The target is a class I adenylate-forming enzyme family protein from Bacillaceae.

Target sequence: MDRKKDMINRGGEKVYSVEVENVIYTHPKVLEVAVVGIPDEIFGEMVKAFIVTKENIVLEKDEIIEFTSKQLASYKVPKEIEFVSELPRNPGGKALKNRLKNA

Starting antibody Fv, numbered sequentially along each chain: VH: QVQLQQSGTELVMPGASVKMSCKASGYTFTKYLIHWVKQRPGQGLEWIGSIYPRSGGTSHNEKFKGKATLTVDESSSTAYMQLSSLTSEDSAVYFCSRSLGQYQGFDYWGQGTSVTVSS VL: DIVLTQSPAILSVSPGERVSFSCRASQNIFLSLHWYQQRTNESPRLIIKYAKQLLSGIPSRFSGSGSGTDFTLSINSVESEDIADYYCQQSLDSPFTFGGGTKLELK

Co-folded model of the target and the binder:
Amino acid sequence: MDRKKDMINRGGEKVYSVEVENVIYTHPKVLEVAVVGIPDEIFGEMVKAFIVTKENIVLEKDEIIEFTSKQLASYKVPKEIEFVSELPRNPGGKALKNRLKNA
Amino acid sequence: QVQLQQSGTELVMPGASVKMSCKASGYTFTKYLIHWVKQRPGQGLEWIGSIYPRSGGTSHNEKFKGKATLTVDESSSTAYMQLSSLTSEDSAVYFCSRSLGQYQGFDYWGQGTSVTVSS
Amino acid sequence: DIVLTQSPAILSVSPGERVSFSCRASQNIFLSLHWYQQRTNESPRLIIKYAKQLLSGIPSRFSGSGSGTDFTLSINSVESEDIADYYCQQSLDSPFTFGGGTKLELK
């Protein structure tokens, strides 16, 4: 799938998941990230980030929110953040965002 | 420590095939993709394709479909690339490298395997 | 395919000088740009990921900046061990393409 087509529609505002992922990848404690849209009663979708940290490192949700808020427009900042031990992947090694949404 | 050890120099005839190896050590082989990269003398770097060792799943640069076949042997932590129907255009150094995900930089590289296709 | 254009092809400098390497992408790649150093007869070495994140063990004299289509690698005071070819690489879309490289040499 073309990564630029992975778009979250937050109340009519378009959020490219790759833009948010790229910013989070620049955080020194982050090993991996996948960004998805999740259902929201008000906006239709909201931004959620799934993050794998480097081993033996403590990373808080507020640190990611603050980090992304300095570099992204407010509607692109993740509303929800979940820390996971690994990302699920298809046979080609691509992260399976549909499995993350349904977890 | 992470290491990717590649097989030695190959001198081969046009029309033949060659299979080279990339043995991984110092990390969990199944967690990282293995990429293959071509470098011709005096030229830049060209991504050939990748393999995910956990599944054996591959992706290729369209230019190299039919030319390069990527496989792994999980039990020996070794990735392989076979080049078929060799021509002088295939004379190059071939690197293996790894990344944690397909969209990340290649953080460790093998030393390269030189292939020379004689005329 | 996303084309990466590196300039100049050759940089000739004296030790201690500041140098900058340019990489321009044919389309917006956000921060999906990585820099590699390759010394003569060696394999490439990843030095910067996602445009600006310095890898562990890489000297602080190296830095990266830019986003979108225009990216810069800088060395603020060149040392002799920095003599190498430098390549940018995009990871946004397959095929994952590299720039043509910039050779850093001493005057």

All structures and binding effects here are computational predictions, with no experimental measurements behind them.

## Step 1: VL Y50M

VL Y50M was predicted to compromise binding severely. In CDR-L2, tyrosine had packed against target N22 and Y25. Methionine reached both, but VL N28 and F30 lost target K4, and VH Y103 shifted from target R3 to V18 and Y25. A flexible chain may have braced this site less well than a flat ring.

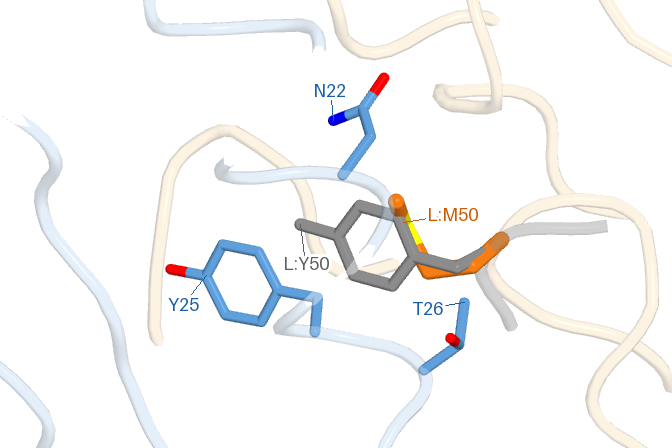
VL Y50M near target N22, Y25 and T26, with the old side chain gray, the new one orange and target residues blue. Only one of the repeated predictions is pictured each time, with dashes for its possible hydrogen bonds; only those that persist from model to model count as bonds in the text.

## Step 2: VL L31I

VL L31I greatly weakened predicted binding relative to the starting design. This CDR-L1 leucine had packed against target N22 and V23 while its backbone hydrogen-bonded to N22. With isoleucine, no reliable bound arrangement emerged. The two residues are the same size, so branching next to the backbone may have spoiled the fit.

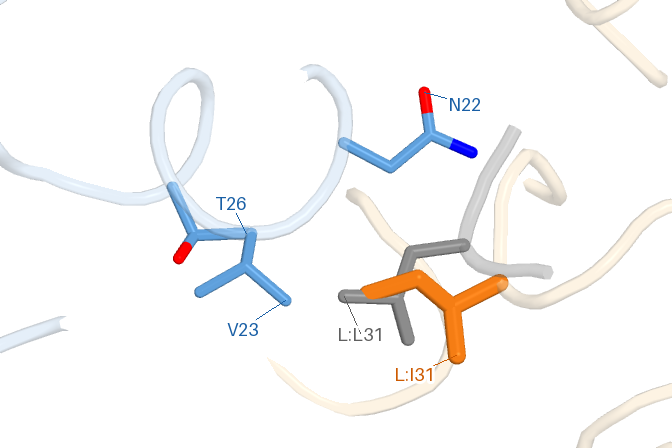
VL L31I near target N22, V23 and T26.

## Step 3: VL L92A

The VL L92A variant lost predicted affinity. Leucine in CDR-L3 had lain against target R3, K4 and V18, whereas alanine only grazed R3. A methyl group was probably too short to cover the valine and the nonpolar stems of the two basic residues.

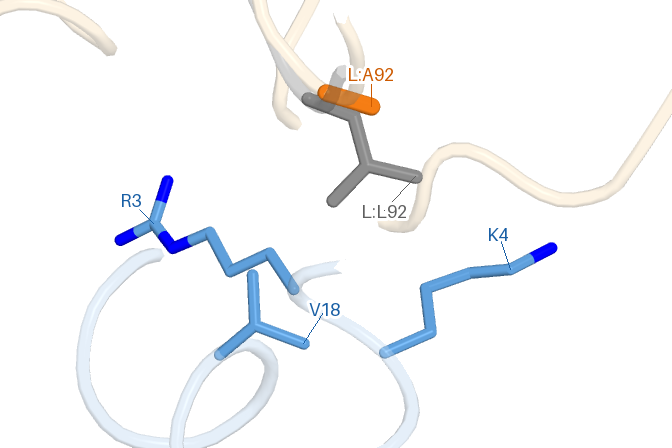
VL L92A near target R3, K4 and V18.

## Step 4: VL L31W

VL L31W appeared to damage binding badly in the prediction. Leucine's contacts with target N22 and V23 again gave way to an uncertain placement of the antibody. Taken with isoleucine, the bulky tryptophan suggested that this spot on the target helix needed a particular shape as well as hydrophobicity.

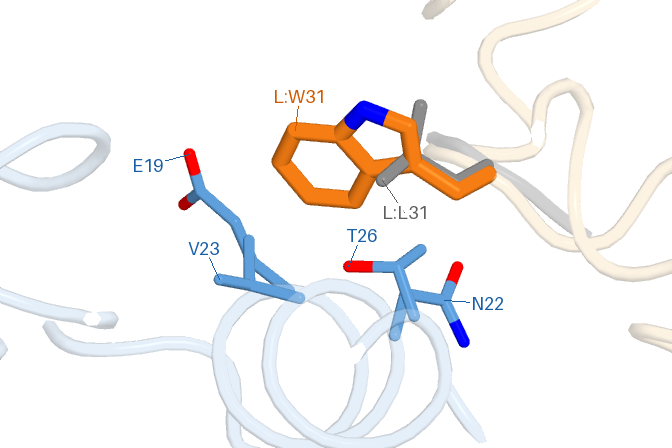
VL L31W, overlaid on the earlier design's pose, near target E19, N22, V23 and T26.

## Step 5: VL F30I

VL F30I sharply weakened modelled binding. The CDR-L1 phenylalanine had spanned target K4, V18 and E19, and the variant could not be placed on the target with confidence. Isoleucine presumably lacked the broad face needed to cover all three.

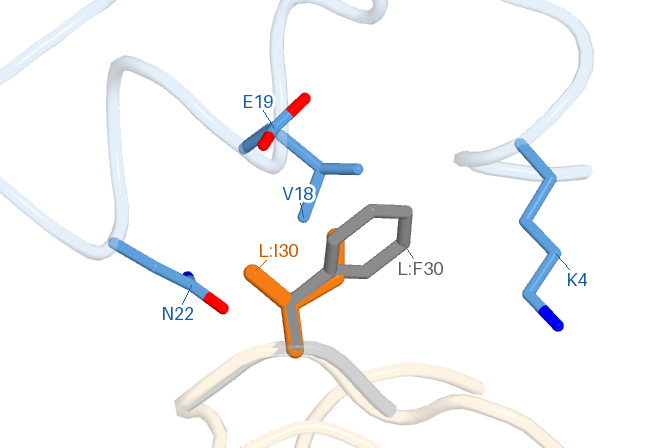
VL F30I, overlaid on the earlier design's pose, near target K4, V18, E19 and N22.

## Step 6: VL F30Y

The VL F30Y variant kept about the same predicted affinity. Tyrosine still packed on target V18 and E19 but exchanged K4 for N22. Target K4 lost its hydrogen bond to the VL N28 backbone and gained a salt bridge with VL D93. The aromatic ring seemed to be what mattered, and phenylalanine stayed.

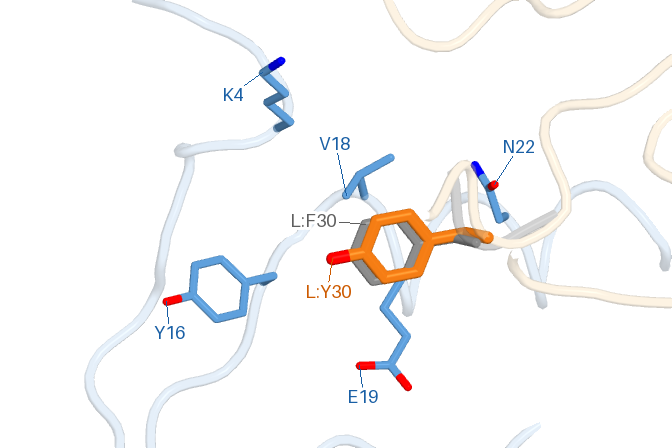
VL F30Y near target K4, Y16, V18, E19 and N22.

## Step 7: VL Y50T

VL Y50T was predicted to impair binding, though less than methionine had. Threonine kept contact with target N22 and Y25 and added T26, while VH R54 formed a salt bridge with target E86. However, the VL S32 backbone lost its hydrogen bond to target N22, and VL N28 and F30 let go of target K4. Both replacements suggested that the tyrosine helped seat the neighbouring CDR-L1.

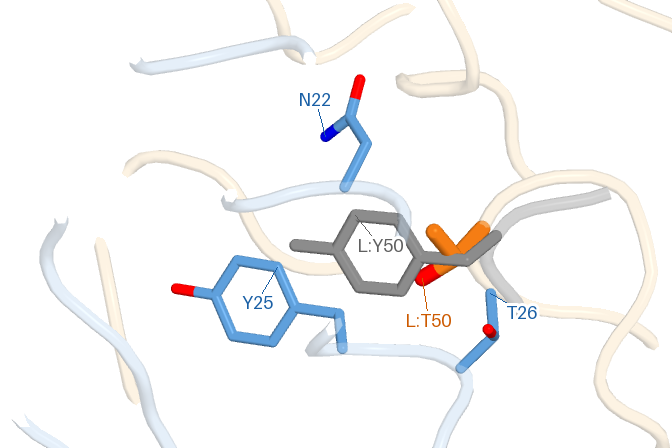
VL Y50T near target N22, Y25 and T26.

## Step 8: VH Y103Q

VH Y103Q left computed binding essentially as it was. The CDR-H3 tyrosine had packed on target R3, which glutamine only brushed. VH Q102 gained a hydrogen bond to the target G92 backbone, while VL N28 and F30 again lost target K4. Those K4 contacts were thus unlikely to explain the earlier losses alone. The starting design remained the best design so far.

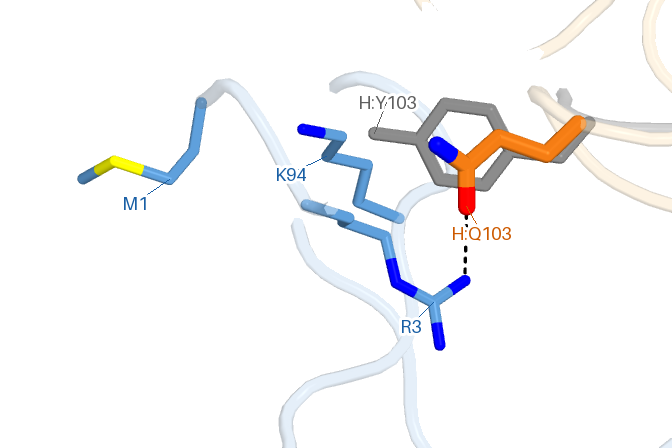
VH Y103Q near target M1, R3 and K94.

## Step 9: VL K52I

The VL K52I variant gained predicted affinity. Lysine in CDR-L2 had packed on target T26 and hydrogen-bonded to target Q71, and isoleucine kept only the packing. A nonpolar side chain may have suited the threonine's methyl group better, while an exposed hydrogen bond, competing with water, was probably worth little. This became the best design so far.

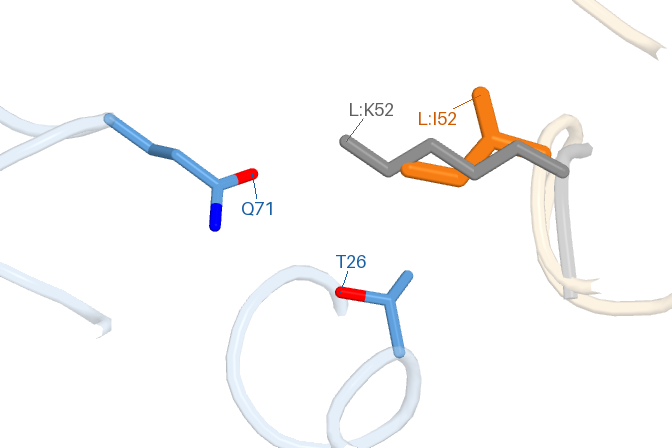
VL K52I near target T26 and Q71.

## Step 10: VL Q53L

VL Q53L, added to K52I, appeared to boost binding in the prediction. Both glutamine and leucine at this CDR-L2 position packed on target T26, and VH Q104 gained a hydrogen bond to the backbone of target L31. Removing a polar amide may have made T26 easier to cover, since the amide would have to shed water. The mutation was carried forward.

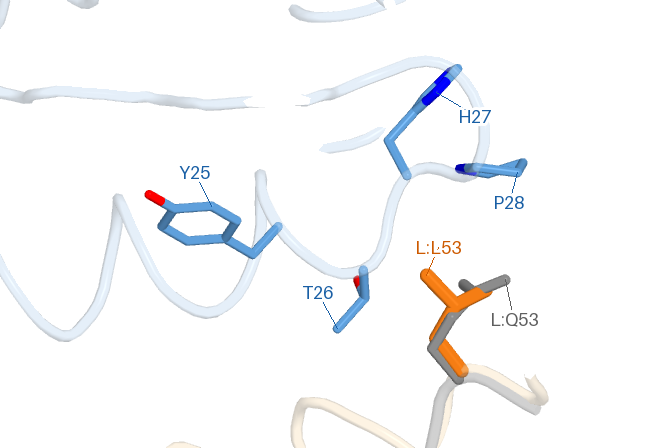
VL Q53L near target Y25, T26, H27 and P28.

## Step 11: VH Q104N

VH Q104N left predicted binding level with the best design so far. The shorter asparagine in CDR-H3 still packed on target Y25 but no longer bonded to the target L31 backbone. That bond therefore seemed dispensable, and an unlikely source of the previous gain. Glutamine was retained.

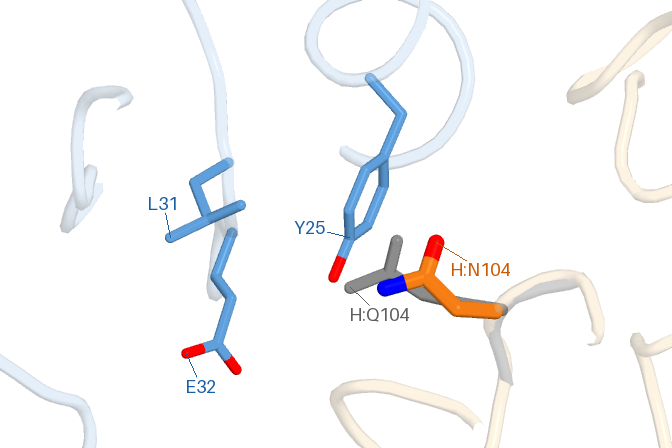
VH Q104N near target Y25, L31 and E32.

## Step 12: VL L53V

The VL L53V variant held its predicted affinity. Valine packed on target T26 as leucine had, although VH Q102 lost contact with target K94 and VH Q104 lost its bond to target L31. A smaller nonpolar group apparently sufficed, but with no gain, leucine stayed.

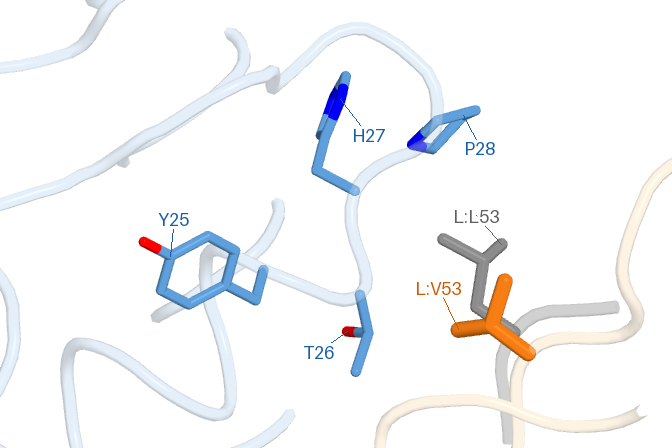
VL L53V near target Y25, T26, H27 and P28.

## Step 13: VH Q102Y

VH Q102Y was predicted to improve binding. Glutamine in CDR-H3 had hydrogen-bonded to the target G92 backbone and packed on target K94. Tyrosine gave up the bond and kept the packing. An aromatic face can lie along a lysine's carbon chain and attract its positive charge, which may have outweighed the loss. The mutation joined VL K52I/Q53L in the best design so far.

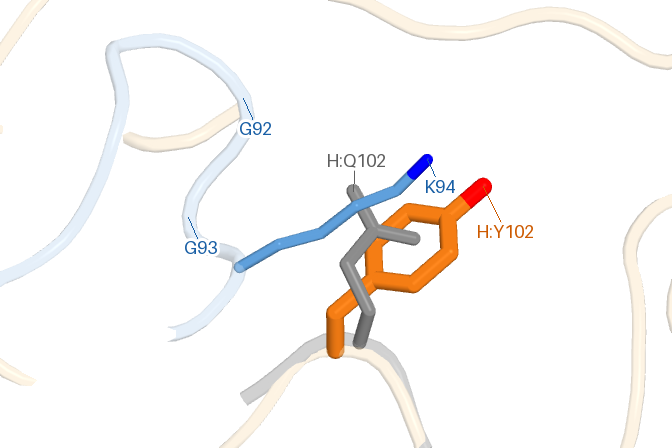
VH Q102Y near target G92, G93 and K94.

## Step 14: VH G57V

VH G57V made no clear difference to modelled binding. Valine in CDR-H2 packed on target P91, which glycine had scarcely reached. VH Y52 also gained contact with that proline, and VH Y102 formed a backbone-to-backbone hydrogen bond with target G93. Against this, VH Q104 lost its bond to target L31, and VL K49 came near the like-charged target K54. These effects may have cancelled, and glycine was kept.

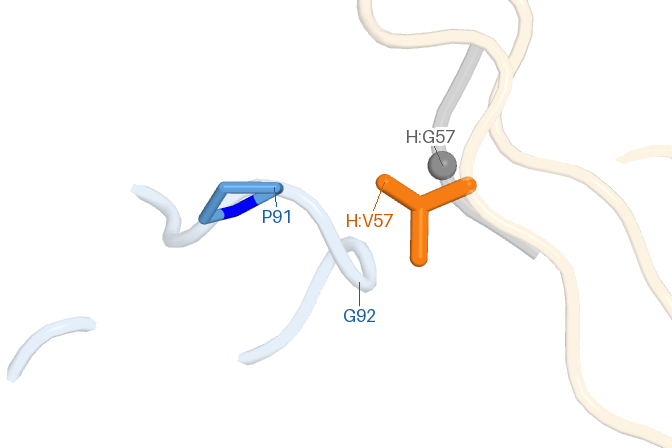
VH G57V near target P91 and G92.

## Step 15: VH S55D

The VH S55D variant dropped in predicted affinity. The CDR-H2 serine had packed on target P91 and hydrogen-bonded to its backbone. Aspartate kept the packing but bonded to the target G92 backbone instead, while VH Y52 gained a hydrogen bond to target R89. Aspartate cannot normally donate to a backbone carbonyl, and its charge may have been costly beside the proline.

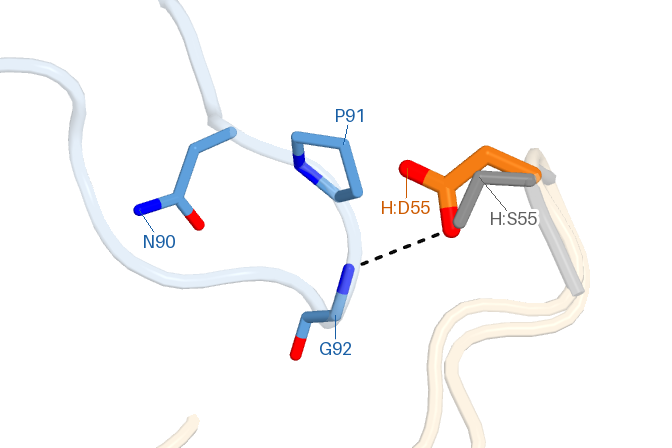
VH S55D near target N90, P91 and G92.

## Step 16: VH S55T

VH S55T appeared neutral in the prediction. Threonine reproduced both the packing on target P91 and the hydrogen bond to its backbone, consistent with a preference for a small, uncharged hydroxyl side chain. The extra methyl brought no evident benefit, so serine remained.

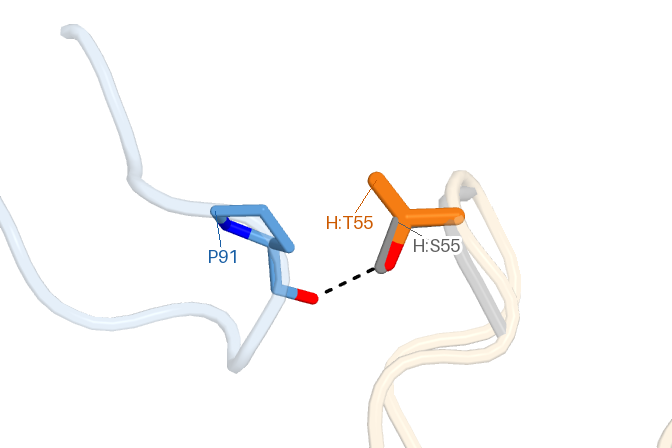
VH S55T near target P91.

## Step 17: VL L53A

VL L53A left predicted binding about where it was. Leucine in the best design so far touched target T26 and P28, and alanine touched only T26. Since leucine, valine and alanine fared alike, the earlier gain probably owed more to removing glutamine than to adding bulk. Leucine was kept.

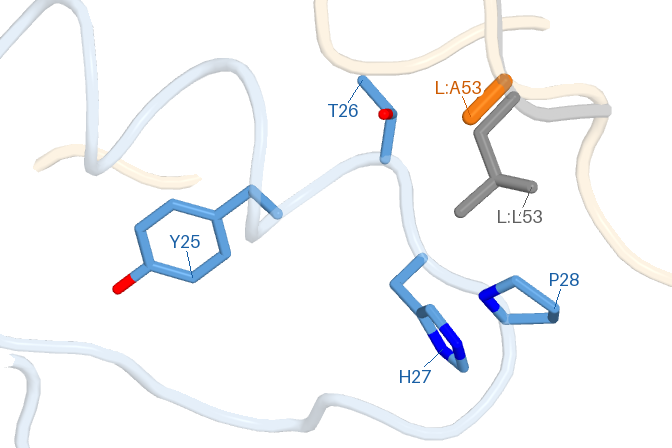
VL L53A near target Y25, T26, H27 and P28.

## The resulting design

The best design overall carried VL K52I/Q53L and VH Q102Y. It was predicted to bind far better than the starting design, with a confidently modelled interface.

Final sequence: VH: QVQLQQSGTELVMPGASVKMSCKASGYTFTKYLIHWVKQRPGQGLEWIGSIYPRSGGTSHNEKFKGKATLTVDESSSTAYMQLSSLTSEDSAVYFCSRSLGYYQGFDYWGQGTSVTVSS VL: DIVLTQSPAILSVSPGERVSFSCRASQNIFLSLHWYQQRTNESPRLIIKYAILLLSGIPSRFSGSGSGTDFTLSINSVESEDIADYYCQQSLDSPFTFGGGTKLELK

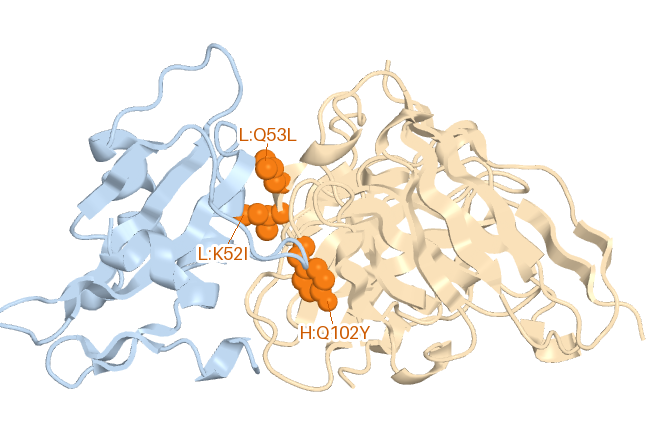
The whole final complex, with the target pale blue, the binder pale orange and side chains that differ from the start as orange spheres.

## What this target wants

The predictions favored a close fit of VL against the target helix running from V18 to T26. That meant an aromatic ring at VL 30, leucine at VL 31, tyrosine at VL 50 and more than alanine at VL 92. Beside target T26 they favored nonpolar residues: isoleucine at VL 52, and leucine, valine or alanine at VL 53.

On the target loop from R89 to K94, they favored tyrosine at VH 102 against K94, and serine or threonine at VH 55 against P91. VH 57, 103 and 104 each tolerated the one replacement tried.

The changes to avoid were those that removed the rings at VL 30 or 50, reshaped VL 31, shrank VL 92 or put a negative charge at VH 55. Extra polar contacts were a poor guide, since two of the three predicted gains came while the mutated residue gave up a hydrogen bond.